# Substitutions in a Minibinder Against Bacterial Glutaredoxin

The target was a bacterial glutaredoxin: MSVKIYMTNWCPYCRNAKILLNNKGVSYEELNIDELGMTRDDLYDLTGGHTVPQIIINENSIGGFDDLFALHQSGDLDGLLDVSD

The starting minibinder was: SKLRIPISDELMNKIREVFDEIIDEHEEFFLNLMLSPDPELKRAFEYFGEEPDAVAALGRIVRRENPKIYRKLARRLIEEDPRLAAFVRDVENN

Modelled complex:
Amino acid sequence: MSVKIYMTNWCPYCRNAKILLNNKGVSYEELNIDELGMTRDDLYDLTGGHTVPQIIINENSIGGFDDLFALHQSGDLDGLLDVSD
Amino acid sequence: SKLRIPISDELMNKIREVFDEIIDEHEEFFLNLMLSPDPELKRAFEYFGEEPDAVAALGRIVRRENPKIYRKLARRLIEEDPRLAAFVRDVENN
């Protein structure tokens, strides 16, 4: 199972996405787009979204914080995190 | 509304650091704000890292929604750097 978060510093939505994943005991790779020299257009080309955060689970772009939280609320997120194992 | 005073990038980063500390201490309160469909809230959080106006807007929202958390935020801002009293006054006068 792999989880990646494209993020920036000073990003409350990114911070809360990480809190949610930490509460589920999930390890993830933080990919700071400013440190990587990525533009928002580069992010869109990789993920389908222009804003941070963008969450990738097992190579699948699931979207931003609202999308992650919706999966959490529906119970589908646990399945995505378990199925990858 | 917009931040009505000039604040350097250095001071804005200090403000953001204090906000991050307060957010970490009050996770449930800020999560609830982040889940709100209110466009004002969504813009404030989305542009928090880029626009001083968004940081000021978040300060005003916190003051409106939880004055106790706001008083802690304001106190810590001034403790971090006394020059941030001007930011606090701008938040409170709008």

Every structure and outcome described here is a model's prediction, not an experimental result.

Step 1. Against the starting design, which served as the first reference, the I23A and F48L variant lost on predicted affinity. In the binder's first helix, Ile23 had grazed the target's Pro12 and Arg15, whereas alanine made no lasting contact. Loop residue Phe48 had rested on the target's Trp10 and Pro12, but leucine reached only Pro12. The binder's Glu46 and Tyr47 gained contacts, while its Leu31 left the target's Phe69. Smaller side chains may have loosened the fit, though neither could be singled out, and both were dropped.

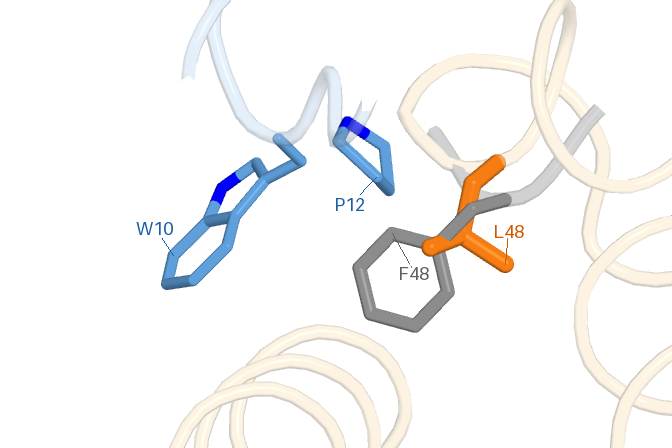
F48L beside target Trp10 and Pro12, with the old side chain in gray, the new one in orange and target residues in blue. Only one of the repeated predictions is pictured each time, with dashes for its possible hydrogen bonds; the text counts only contacts that most of the models share.

Step 2. For E17Q, the predicted binding verdict was neutral. Glutamate and glutamine at this first-helix position both lay against the target's Trp10, suggesting that the contact did not depend on a negative charge. The reference kept Glu17.

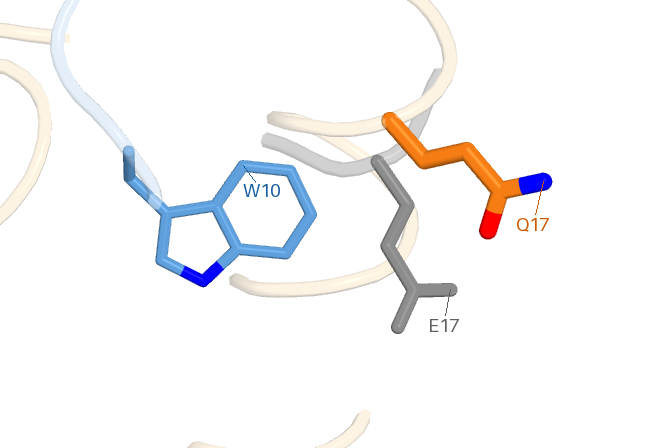
E17Q beside target Trp10.

Step 3. Next came L31Y and M34I, which greatly worsened predicted binding. In the binder's second helix, Leu31 had contacted the target's Phe65 and Phe69, and Met34 had lain across its Pro12, Tyr13 and Asn16. The variant could not be placed reliably, so its contacts were unknown. A buried tyrosine hydroxyl or the beta branch of isoleucine might have fitted poorly. Neither substitution was kept.

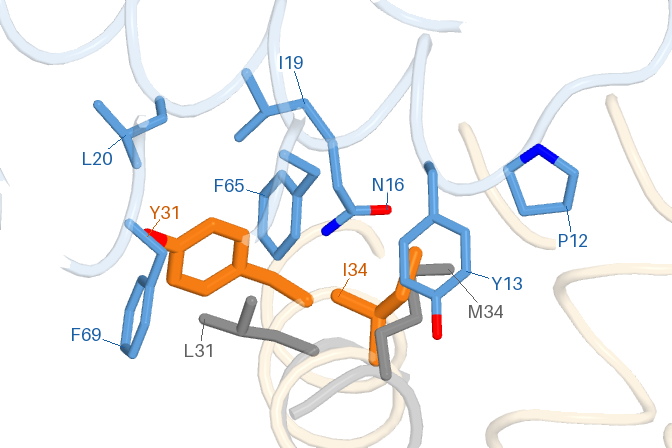
M34I and L31Y with target Pro12, Tyr13, Asn16, Ile19, Leu20, Phe65 and Phe69.

Step 4. D24Y with L31Q rendered the binder less potent in modelled binding. The binder's Asp24 had formed a salt bridge with the target's Arg15, against which tyrosine merely packed. Gln31 gave up leucine's contacts with the target's Phe65 and Phe69 and only brushed Asn16. Losing the charge pair, the hydrophobic packing or both could explain the decline, and the reference stood.

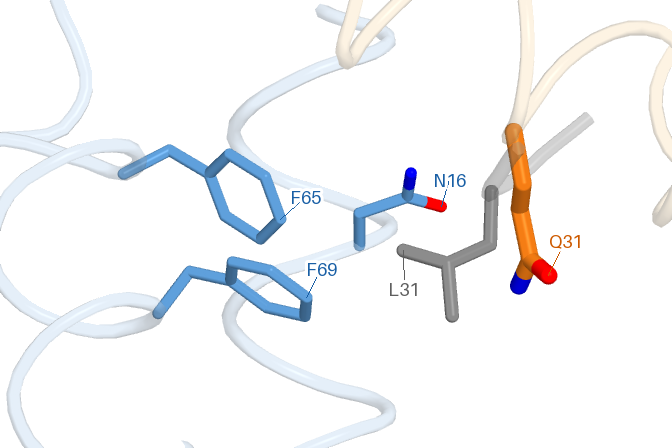
L31Q with target Asn16, Phe65 and Phe69.

Step 5. For predicted binding, D24Q with G49Y was very harmful. Gln24 packed against the target's Arg15 and replaced the salt bridge with a hydrogen bond. In the binder's loop, Gly49 had shared a backbone hydrogen bond with the target's Trp10. Tyr49 lost it, instead contacting the target's Thr8, Trp10, Arg40 and Val52 and hydrogen bonding to Arg40. The added contacts apparently could not make up for the lost charge pairing or backbone fit, and the pair was discarded.

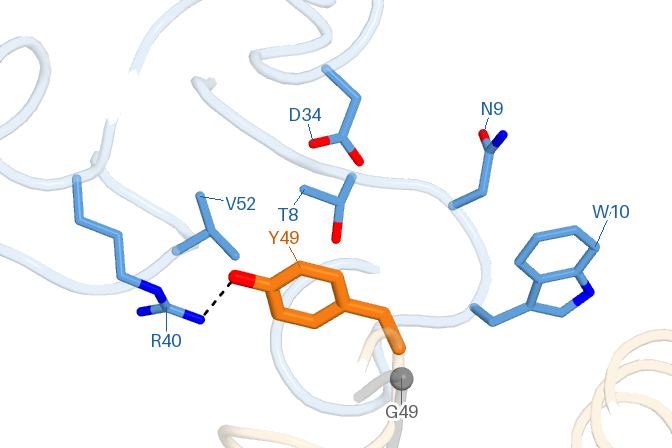
G49Y with target Thr8, Asn9, Trp10, Asp34, Arg40 and Val52.

Step 6. Against the reference, the F45Y variant lost heavily on predicted affinity. Phe45, in the binder's third helix, had sat on the target's Pro12 and Tyr13, but the tyrosine variant had no dependable binding arrangement. Since only a hydroxyl had been added, the site probably lacked room or a polar partner at the ring's tip. Phe45 stayed.

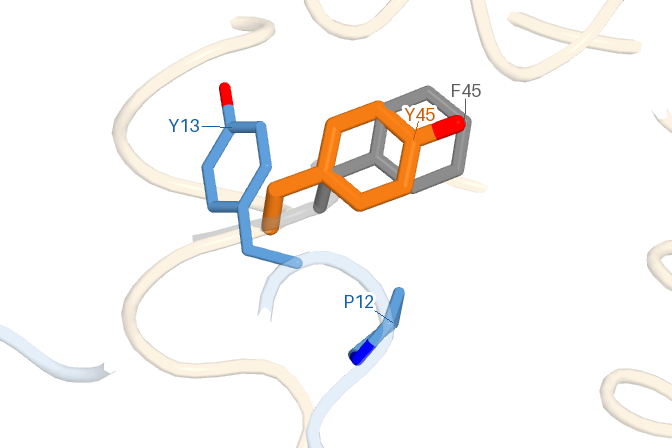
F45Y beside target Pro12 and Tyr13.

Step 7. For E46M, the computed verdict on binding was neutral. Glu46, also in the third helix, had skimmed the target's Tyr13 and Thr51, and methionine settled against Thr51. That modest packing seemed to add little, and the reference was unchanged.

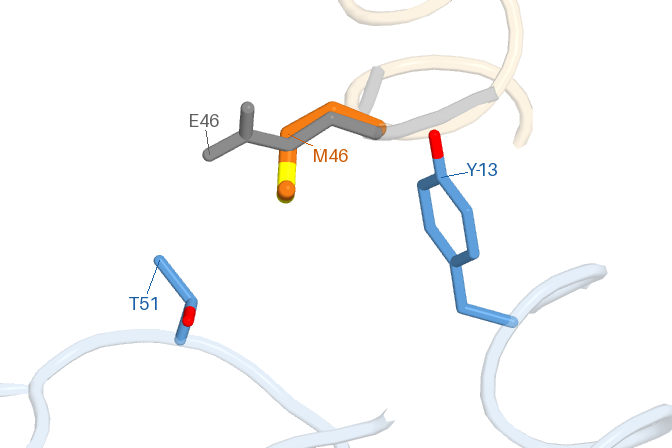
E46M beside target Tyr13 and Thr51.

Step 8. Then came R16Y, which left predicted binding about where it was. The binder's Arg16 had leaned on the target's Trp10, and tyrosine did likewise. Both side chains can offer a flat face to an indole ring, which may explain the tie. Arg16 was retained.

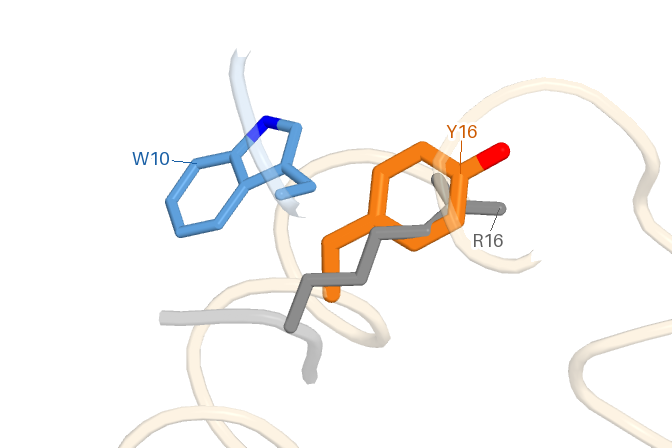
R16Y beside target Trp10.

Step 9. L31F with E46R rendered the binder more potent in modelled binding. Phe31 preserved leucine's contacts with the target's Phe65 and Phe69 and extended to Asn16 and Ile19, plausibly filling this largely hydrophobic patch better. Where glutamate had made only glancing contact, Arg46 packed against the target's Tyr13 and Thr51 and hydrogen bonded to the backbone of Val52. The binder's Ile23 also settled onto the target's Arg15. The step did not separate the two substitutions, and both entered the new reference.

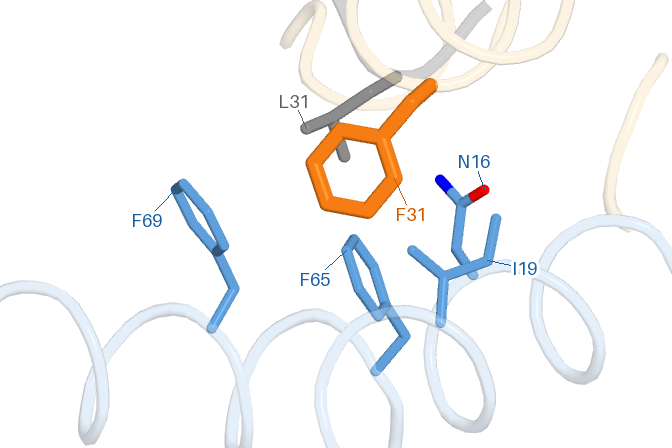
L31F with target Asn16, Ile19, Phe65 and Phe69.

Step 10. For predicted binding, K42L with F45W was severely harmful. The binder's Lys42 had formed a salt bridge with the target's Asp66, and Phe45 had covered the target's Pro12 and Tyr13. No trustworthy placement emerged for the variant. Leucine cannot pair with a charge, and tryptophan may have been too bulky, consistent with the result for F45Y. Both were rejected.

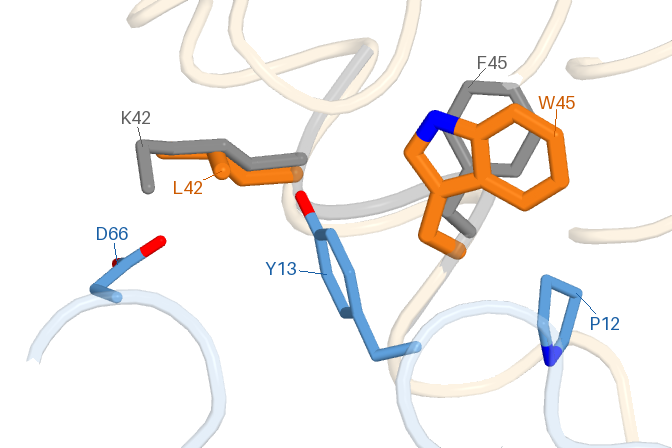
F45W and K42L with target Pro12, Tyr13 and Asp66.

Step 11. Against the reference, the F48L variant tied on predicted affinity. Leu48 held the target's Pro12 but released Trp10, and the binder's Gly49 lost its backbone hydrogen bond to that tryptophan. These contacts therefore seemed dispensable here. The tie also pointed toward I23A, or the combination, as the trouble in step 1, although the reference had since changed. Phe48 remained.

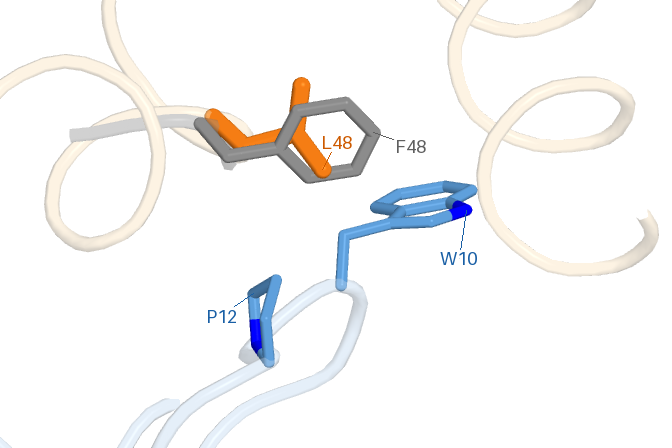
F48L beside target Trp10 and Pro12.

Step 12. For I23M, the predicted binding verdict was favorable. Methionine lay against the target's Arg15 just as isoleucine had, while a hydrogen bond appeared between the backbone of the binder's Phe31 and the target's Asn16. The flexible, unbranched side chain may have let the helices seat better, though the contacts at position 23 did not themselves explain the gain. Met23 joined the reference.

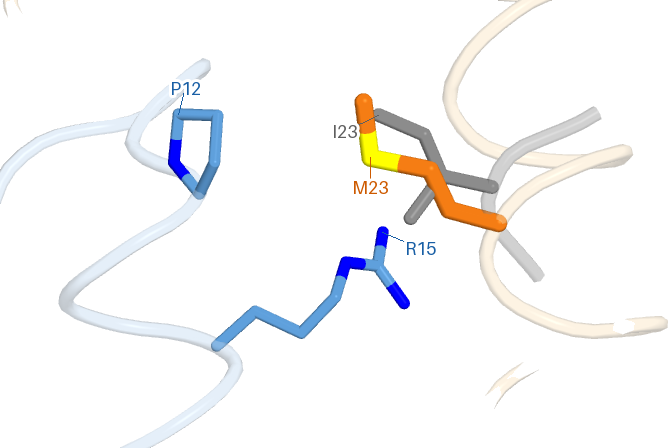
I23M beside target Pro12 and Arg15.

Step 13. M23W and K42N followed, and greatly worsened predicted binding. Trp23 touched the target's Pro12 as well as Arg15, while Asn42 traded the salt bridge with the target's Asp66 for a hydrogen bond to Tyr13. The backbone bond from the binder's Phe31 to the target's Asn16 disappeared. Crowding by the large ring, the lost charge or both may have been responsible, and neither substitution was carried forward.

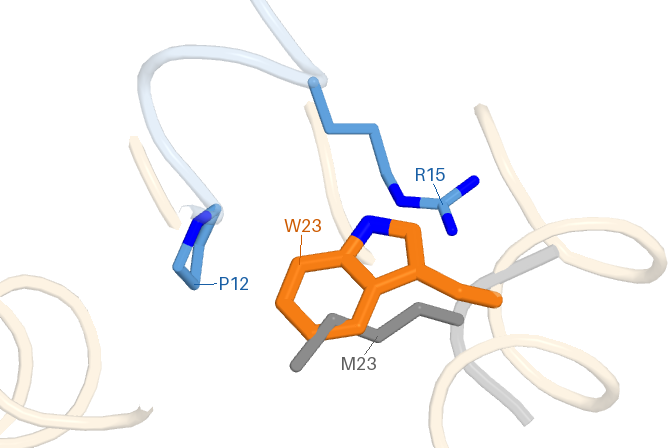
M23W beside target Pro12 and Arg15.

Step 14. M34G rendered the binder more potent in modelled binding. Met34 had packed across the target's Pro12, Tyr13 and Asn16, whereas glycine scarcely reached Tyr13, Asn16 and Phe65. However, the binder's Phe31, about a helical turn away, now also contacted the target's Leu20. Glycine usually costs a helix some stability, but removing this side chain may have let the ring sit deeper. Gly34 entered the reference.

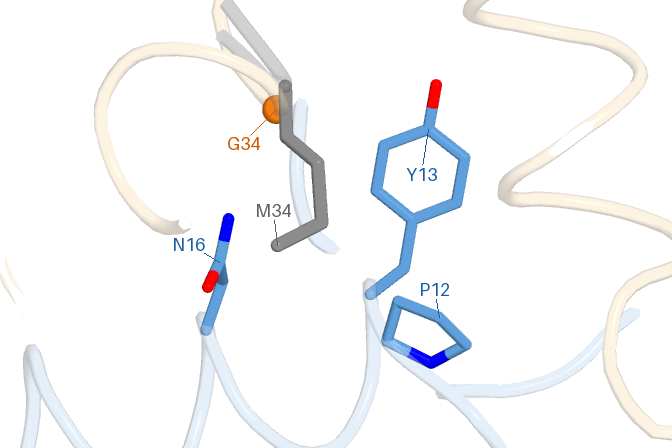
M34G with target Pro12, Tyr13 and Asn16.

Step 15. For predicted binding, F45D with R46P was very harmful. Asp45 abandoned the target's Pro12 and Tyr13 and only grazed Thr51 and Val52. Pro46 lost arginine's packing and hydrogen bond, making slight contact with the target's Arg40. The whole binder shifted, rearranging its first helix around the target's Trp10 and drawing Phe31 off the target's Leu20. A charge in a hydrophobic site and a proline in a helix were both plausible causes. The reference stood.

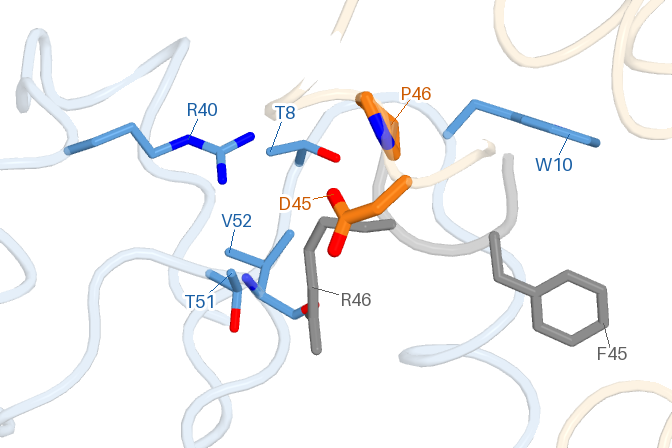
F45D and R46P, with the old binder laid onto the new pose, beside target Thr8, Trp10, Arg40, Thr51 and Val52.

Step 16. Against the reference, the F31R variant lost by a wide margin on predicted affinity. Phe31 had engaged the target's Asn16, Ile19, Leu20, Phe65 and Phe69, of which arginine retained only Phe69. A charged, flexible side chain presumably suited this mostly nonpolar patch poorly, and new contacts from the binder's Met23 and Phe30 did not compensate. Phe31 was kept.

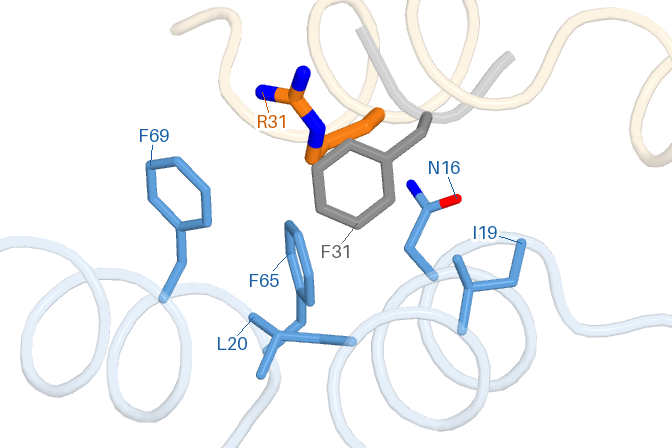
F31R with target Asn16, Ile19, Leu20, Phe65 and Phe69.

Step 17. For R46Q, the computed binding verdict was neutral. Gln46 stayed against the target's Thr51 but lost the Tyr13 contact and the hydrogen bond to Val52. Together with the E46M tie, this suggested that position 46 was tolerant and that L31F, although never tried alone, probably supplied most of the gain in step 9. Arg46 remained.

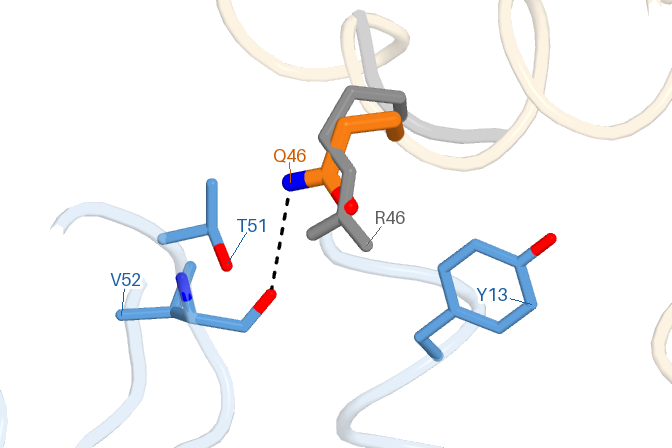
R46Q with target Tyr13, Thr51 and Val52.

The best design overall was the reference set in step 14. It carried I23M, L31F, M34G and E46R, and was predicted to bind far better than the start, with a confidently modelled interface.

Its sequence was: SKLRIPISDELMNKIREVFDEIMDEHEEFFFNLGLSPDPELKRAFRYFGEEPDAVAALGRIVRRENPKIYRKLARRLIEEDPRLAAFVRDVENN

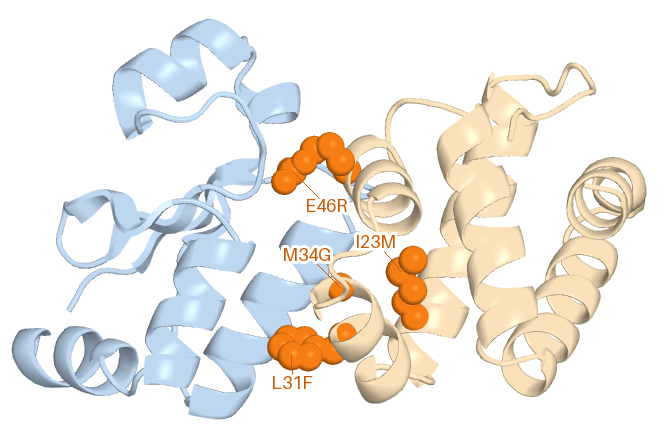
The final complex, with the target in pale blue, the binder in pale orange and side chains that differ from the start as orange spheres.

The predictions favored a binder anchored by phenylalanines, with Phe31 on the patch formed by the target's Asn16, Ile19, Leu20, Phe65 and Phe69, and Phe45 on its Pro12 and Tyr13. They preferred glycine to methionine at binder position 34, and methionine to isoleucine at 23. Around this core, the binder's Asp20 and Asp24 paired with the target's Arg15, and Glu50 with the target's Arg40, while the first helix and the loop enclosed the target's Trp10. Binder positions 16, 17, 46 and 48 tolerated the single substitutions tried.

The clearest things to avoid in the binder were arginine at 31 and tyrosine at 45. On the less certain evidence of paired substitutions, the predictions also favored keeping Asp24, Lys42 and Gly49, and avoiding alanine or tryptophan at 23, polar groups at 31, isoleucine at 34, extra bulk or charge at 45, and proline at 46.